Scientist: The target is the HigA family addiction module antidote protein from Enterobacterales, possibly one domain of it: MRTKKAEPSTVGEILNEEFLKPMNMSLCKLAELTGMSYSRIRKIIIHNDPISIKEALLLAEVFHTDPDFWINLQNVHHYWHQKCN

The starting nanobody, numbered sequentially along its chain, is: QVQLQESGGGLVQAGGSLRLSCAASGRTFSINAMGWFRQAPGKEREFVAAIFWSTGATYDADSVKGRFAISRDNAKNTVYLQMNSLKPEDTAVYYCAALTYPSGRFGPEEFDYWGQGTQVTVSS

A model of the two together, with the target as the first chain:
Amino acid sequence: MRTKKAEPSTVGEILNEEFLKPMNMSLCKLAELTGMSYSRIRKIIIHNDPISIKEALLLAEVFHTDPDFWINLQNVHHYWHQKCN
Amino acid sequence: QVQLQESGGGLVQAGGSLRLSCAASGRTFSINAMGWFRQAPGKEREFVAAIFWSTGATYDADSVKGRFAISRDNAKNTVYLQMNSLKPEDTAVYYCAALTYPSGRFGPEEFDYWGQGTQVTVSS
Repeated sequence: MRTKKAEPSTVGEILNEEFLKPMNMSLCKLAELTGMSYSRIRKIIIHNDPISIKEALLLAEVFHTDPDFWINLQNVHHYWHQKCN
Repeated sequence: QVQLQESGGGLVQAGGSLRLSCAASGRTFSINAMGWFRQAPGKEREFVAAIFWSTGATYDADSVKGRFAISRDNAKNTVYLQMNSLKPEDTAVYYCAALTYPSGRFGPEEFDYWGQGTQVTVSS
């Protein structure tokens, strides 16, 4: 599951590369802390699925980020994909 | 031990553009993110923009979104702040800062290392 195109980082990519890896946090632990299913976590991290507002707030609580941090990151990626409009 | 050096500040007319640079040296492998803050007289230091070192992902404050762009040159351990459509309210001392741990909270207290600051003055 890999894109070759140069595009802005997804929430899943930022979550994995900038948070999970440096903190040595497993996907199982993230599921436990957020209350999200492991399957849903894998879709976000591995498949780069978009997150909901509720999920963005859960991530903000777990990682002690500003409350709008994750949704703002997603909005940057979302606008990149709106080129066709 | 990370040392940060800003450059590129100055006087510019409203509507104009300016590009700030911040060179990092020392233990730069420890940097997780770099950012820019600004402080106007009598105000608190305020977050402007950050860039994550691994992915290059950027995060901008609402007040500058669409007008300022942070970027990096990892080969030179340098970040840039391109400031366009400048307004008098953008007048401030601009500071470069570095984080050495994962964070998505961009208060000044989160940043471990700071530059000396560079003055940006926007005339009407």

All structures and binding effects here are computed predictions, untested by experiment.

What happens with methionine in place of the binder's Phe106, in CDR3?

Colleague: That design scores far below the starting sequence. Phe106 rests against the target's Phe69, whereas the methionine version has no reliable predicted placement. A flexible chain may be a poor substitute for two aromatic rings meeting.

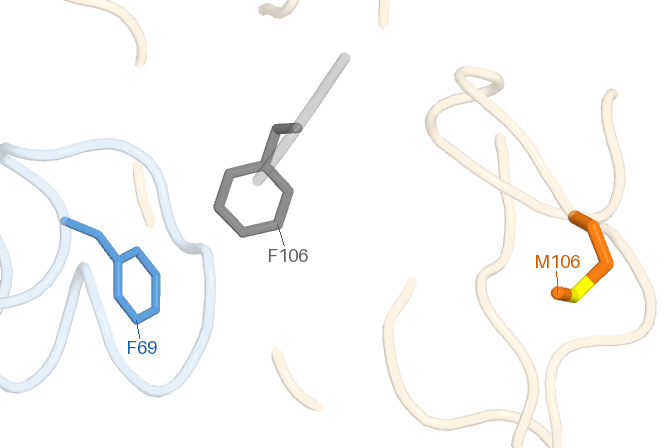
Methionine in place of Phe106, overlaid on the earlier pose near target Phe69, with the old side chain gray, the new orange and the target blue. The close-ups each come from a single predicted structure, whose polar contacts are dashed; the discussion ignores those that don't recur across predictions.

Scientist: And tyrosine in place of Phe106?

Colleague: It underperforms the parent sequence in silico. The ring remains, but the contact with target Phe69 gives way to an uncertain binding arrangement. The added hydroxyl may suit this nonpolar contact poorly, and Phe106 stays.

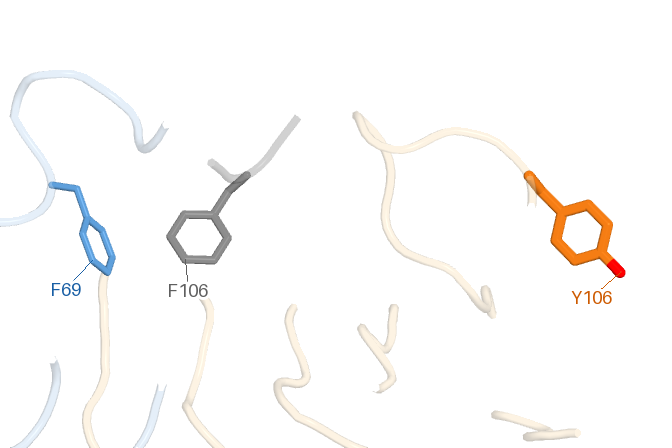
Tyrosine in place of Phe106, overlaid on the earlier pose near target Phe69.

Scientist: In CDR2, what about histidine in place of Tyr59?

Colleague: It is expected to be a weaker binder. Tyr59 lies against target Phe69, Asn72 and Leu73 and hydrogen-bonds to Asn72. With histidine, no dependable complex emerges, perhaps because the shorter, more polar side chain cannot do both jobs.

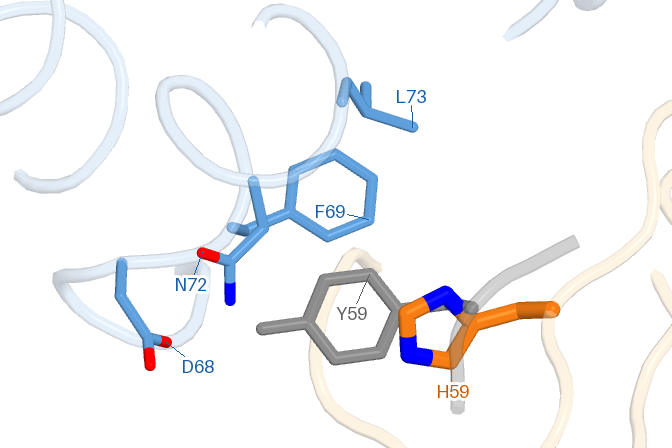
Histidine in place of Tyr59, with target Asp68, Phe69, Asn72 and Leu73.

Scientist: How does isoleucine in place of Ala33, in CDR1, fare?

Colleague: It outperforms the parent sequence in silico and is carried forward. Neither residue touches the target consistently, so the contacts don't explain the gain.

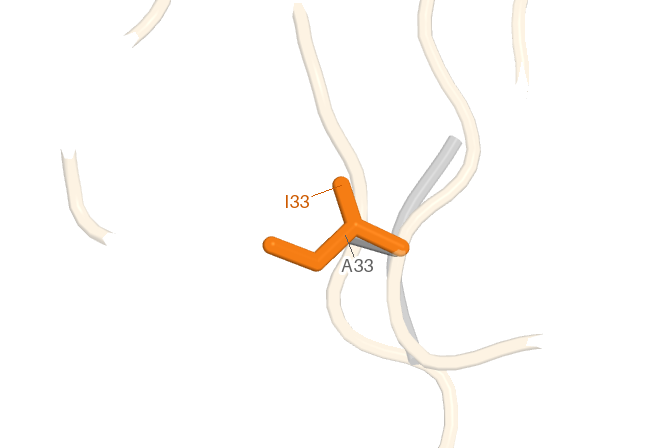
Isoleucine in place of the binder's Ala33.

Scientist: What about glycine in place of Ala57, in CDR2?

Colleague: This design scores above the parent sequence, so Gly57 joins Ile33. Alanine sits against target Ile14, while glycine only grazes Ile14 and Ser9. The binder's Phe52 now reaches Ile14, suggesting that removing the methyl group lets the ring settle closer.

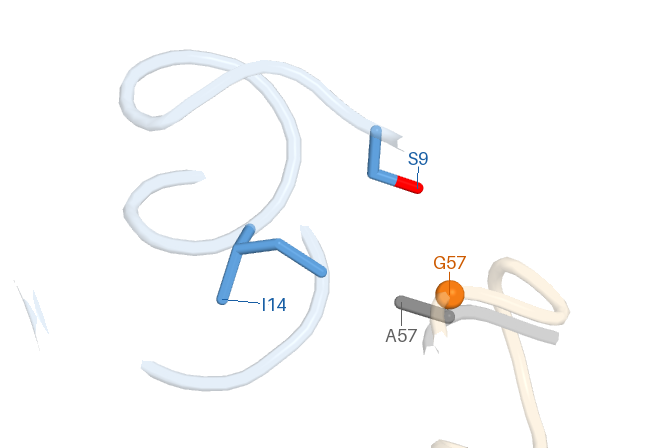
Glycine in place of Ala57, with target Ser9 and Ile14.

Scientist: And alanine in place of Ser103, in CDR3?

Colleague: It scores about level with the parent sequence, which keeps serine. Both residues just brush target Phe19, so the hydroxyl seems dispensable. The binder's Arg105 loses its packing against target His64, with no evident cost.

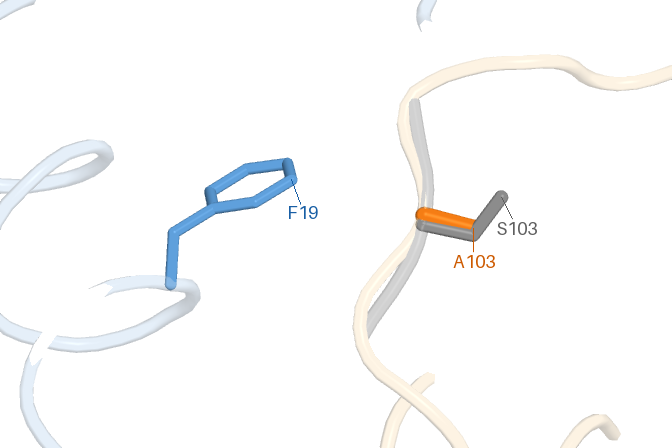
Alanine in place of Ser103, with target Phe19.

Scientist: What does glutamate in place of the binder's Tyr59 do?

Colleague: It underperforms by a wide margin in silico, and the binder can't be placed with confidence. Tyrosine's ring covers target Phe69 and Leu73, and a negative charge is probably unwelcome against those hydrophobic side chains.

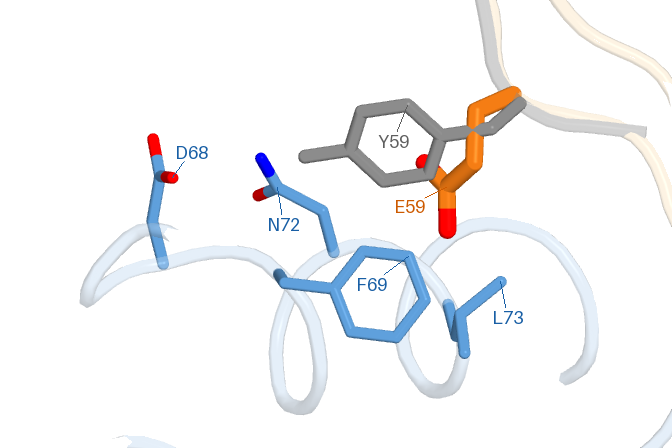
Glutamate in place of Tyr59, overlaid on the earlier pose near target Asp68, Phe69, Asn72 and Leu73.

Scientist: How about tyrosine in place of Arg105, in CDR3?

Colleague: A much weaker binder is expected. Arginine lies along target His64, Thr65 and Asp66 and hydrogen-bonds to the His64 backbone. Tyrosine yields no trustworthy arrangement, possibly because it lacks arginine's flexibility and positive charge beside that aspartate.

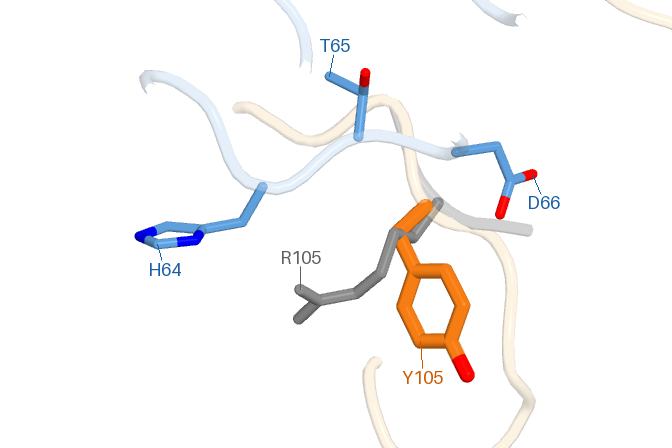
Tyrosine in place of Arg105, with target His64, Thr65 and Asp66.

Scientist: And isoleucine in place of the binder's Tyr59?

Colleague: It scores far below the parent sequence. Isoleucine still meets target Phe69 and Leu73 but loses both the packing and the hydrogen bond with Asn72. Alongside histidine and glutamate, this suggests the position needs hydrophobic surface and a far-reaching polar tip together.

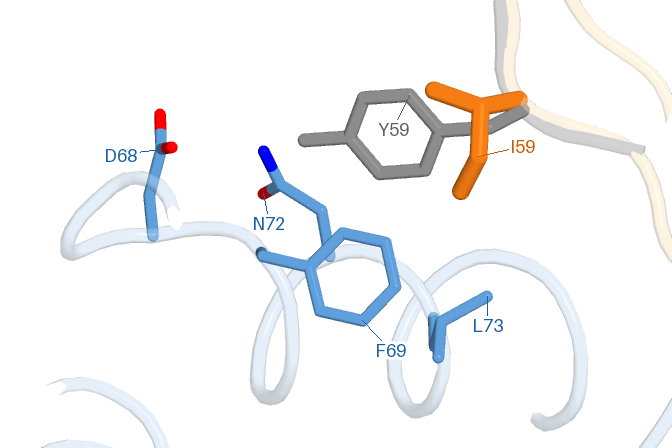
Isoleucine in place of Tyr59, with target Asp68, Phe69, Asn72 and Leu73.

Scientist: What comes of leucine in place of the binder's Ser103?

Colleague: The design underperforms heavily in silico. Serine's light touch on target Phe19 gives way to an uncertain complex. Since alanine is tolerated, leucine's bulk is the likely problem.

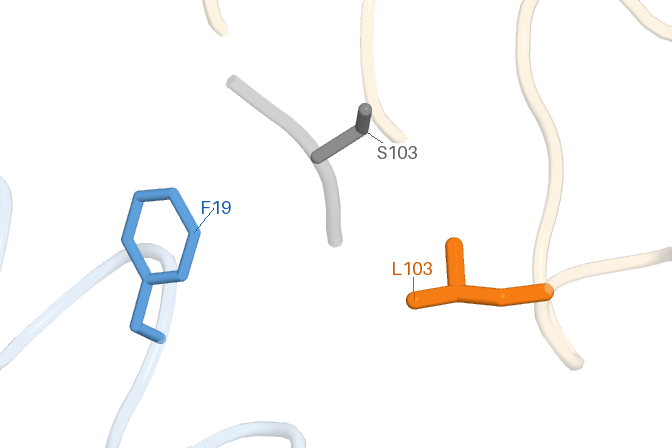
Leucine in place of Ser103, overlaid on the earlier pose near target Phe19.

Scientist: With Ile33 and Gly57 now in the binder, what does tyrosine in place of Phe106 do?

Colleague: It scores far below the parent sequence. The nanobody sits differently, and where phenylalanine meets target Phe69, tyrosine makes no consistent contact. The hydroxyl appears unfavorable in both backgrounds.

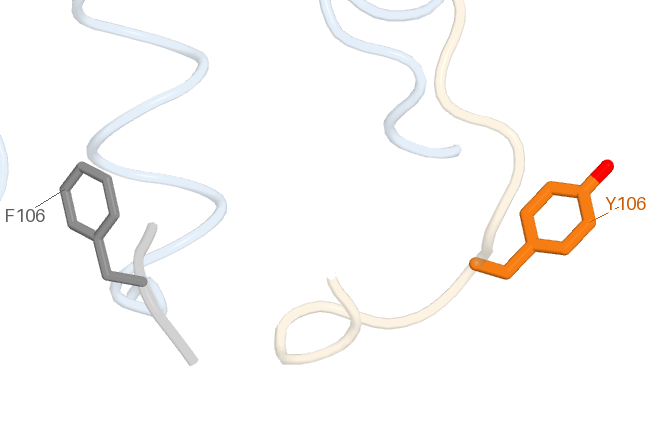
Tyrosine in place of Phe106, with the old binder overlaid on the new pose.

Scientist: What about serine in place of Asn32, in CDR1?

Colleague: Predicted binding is essentially unchanged, and Asn32 stays. Either polar side chain only skims target Glu18, so little seems to depend on this mutation.

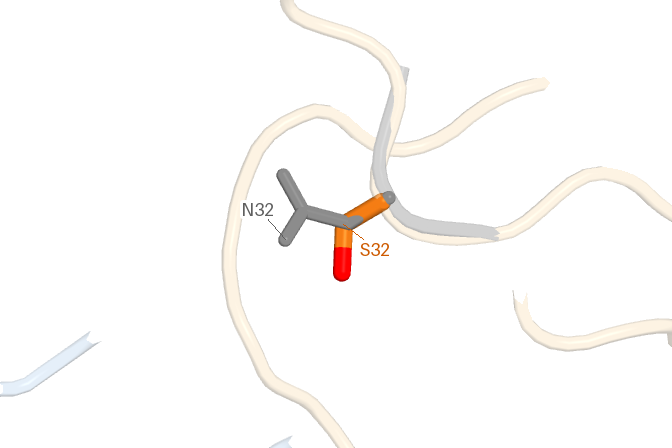
Serine in place of the binder's Asn32.

Scientist: And threonine in place of the binder's Ser103?

Colleague: That is expected to be a weaker binder. Threonine grazes target Phe19 as serine does, but the binder's Phe52 loses its contact with target Ile14. Falling between alanine and leucine, the result fits a size limit here.

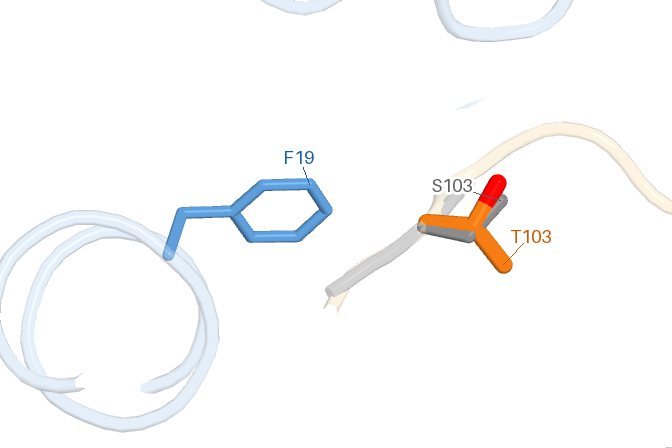
Threonine in place of Ser103, with target Phe19.

Scientist: How does proline in place of Trp53, in CDR2, fare?

Colleague: It outperforms the parent sequence in silico and is kept. Both residues hardly reach target Glu18, but other binder contacts shift. Ser54 gains packing against target Glu17, Thr55 against target Ile14, and framework Asp60 forms a salt bridge with target Lys5, although Ser54 loses a hydrogen bond to Glu18. Proline restricts the backbone and may favor a loop shape that fits better.

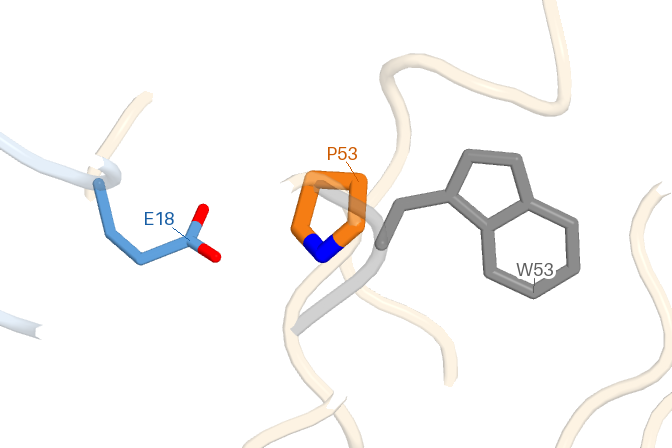
Proline in place of Trp53, with target Glu18.

Scientist: What about leucine in place of the binder's Gly57?

Colleague: It scores below the parent sequence. Where glycine only brushes the target, leucine presses against Ile14 and Leu73. However, the binder's Phe52 trades target Ile14 for Phe19, and its Tyr59 loses both packing and hydrogen bonding with target Asn72. As with alanine, a side chain here seems to hinder its neighbors.

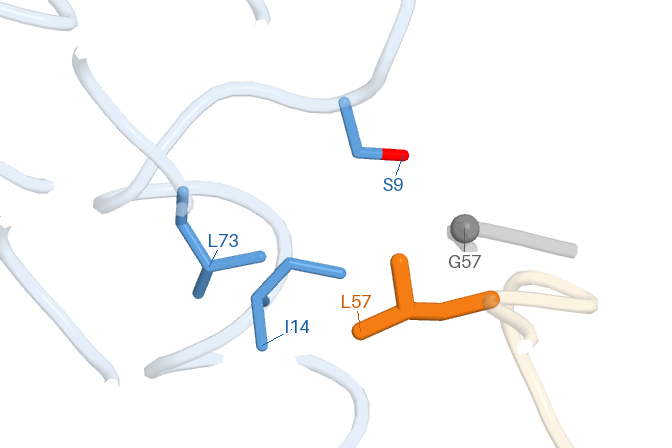
Leucine in place of Gly57, with target Ser9, Ile14 and Leu73.

Scientist: And alanine in place of Thr55, in CDR2?

Colleague: The prediction is a much weaker binder. Threonine nestles against target Ile14, Glu17 and Glu18, hydrogen-bonding to Glu18 through both backbone and side chain. Alanine keeps only the Glu17 contact and the backbone bond, so threonine's hydroxyl and methyl may both matter. The binder also loses the salt bridge from Asp60 to target Lys5 and Pro102's contact with target Pro22.

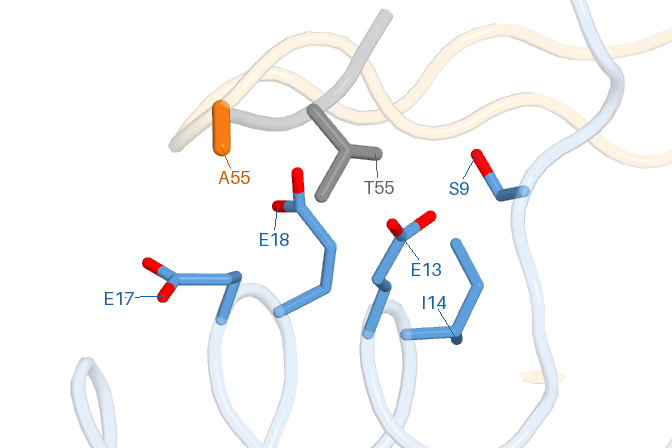
Alanine in place of Thr55, with target Ser9, Glu13, Ile14, Glu17 and Glu18.

Scientist: What does proline in place of Thr55 do?

Colleague: It underperforms severely in silico, with no reliable placement on the target. Proline has neither a hydroxyl nor a backbone NH, so it probably cannot reproduce threonine's hydrogen bonds to target Glu18.

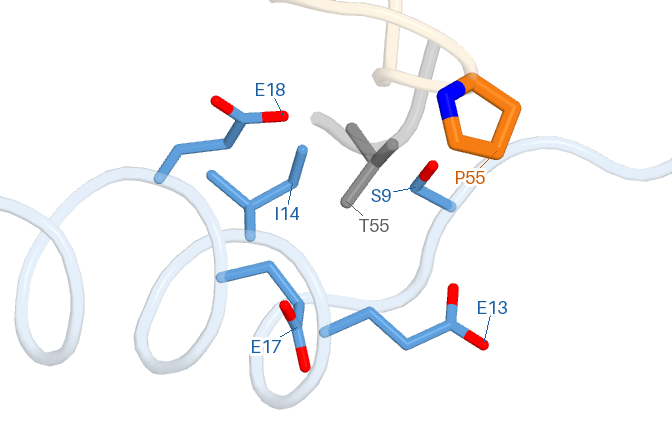
Proline in place of Thr55, overlaid on the earlier pose near target Ser9, Glu13, Ile14, Glu17 and Glu18.

Scientist: And threonine in place of Pro102, in CDR3?

Colleague: This design scores far below the parent sequence. Proline fits against a hydrophobic patch of target Phe19, Pro22 and Met23, while threonine leaves the complex uncertain. The mutation may both loosen the loop and put a hydroxyl on a nonpolar surface.

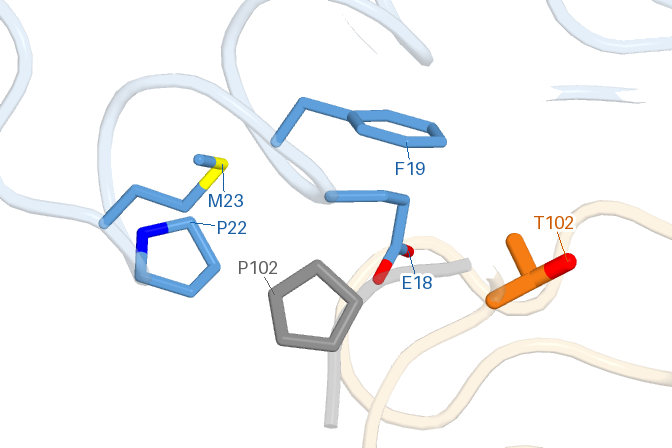
Threonine in place of Pro102, overlaid on the earlier pose near target Glu18, Phe19, Pro22 and Met23.

Scientist: Which design is best overall?

Colleague: The one with isoleucine in place of Ala33, proline in place of Trp53 and glycine in place of Ala57. It scores far above the starting nanobody, with moderate confidence in its predicted interface. Its sequence is: QVQLQESGGGLVQAGGSLRLSCAASGRTFSINIMGWFRQAPGKEREFVAAIFPSTGGTYDADSVKGRFAISRDNAKNTVYLQMNSLKPEDTAVYYCAALTYPSGRFGPEEFDYWGQGTQVTVSS

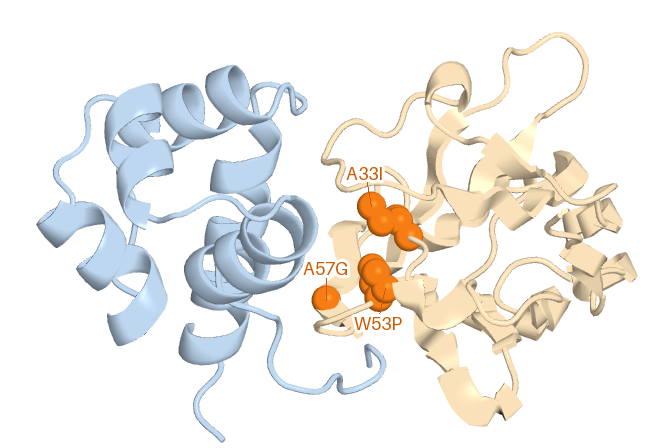
The final complex, with the target pale blue, the binder pale orange and side chains that differ from the start as orange spheres.

Scientist: So what does this target want from a binder?

Colleague: The predictions favor aromatic rings around target Phe69: phenylalanine at binder positions 52 and 106, and tyrosine at 59, which also hydrogen-bonds to target Asn72. They favor threonine at 55 to bond with target Glu18, proline at 102 against the hydrophobic patch, and arginine at 105 along target His64 and Thr65. The modeled interface also links binder Ser54 to target Glu17 and Glu18, binder Asp60 to target Lys5, and the backbones of binder Gly104 and target Asp66, though no mutation tests those positions or Phe52 directly.

Around these contacts, the binder does best with isoleucine at 33, proline at 53, glycine at 57 and serine or alanine at 103. The predictions argue against bulk at 57 or 103, an added hydroxyl or missing ring at 106, and replacements that keep only part of what Thr55 or Tyr59 does. They favor preserving the main contacts and adjusting the residues around them.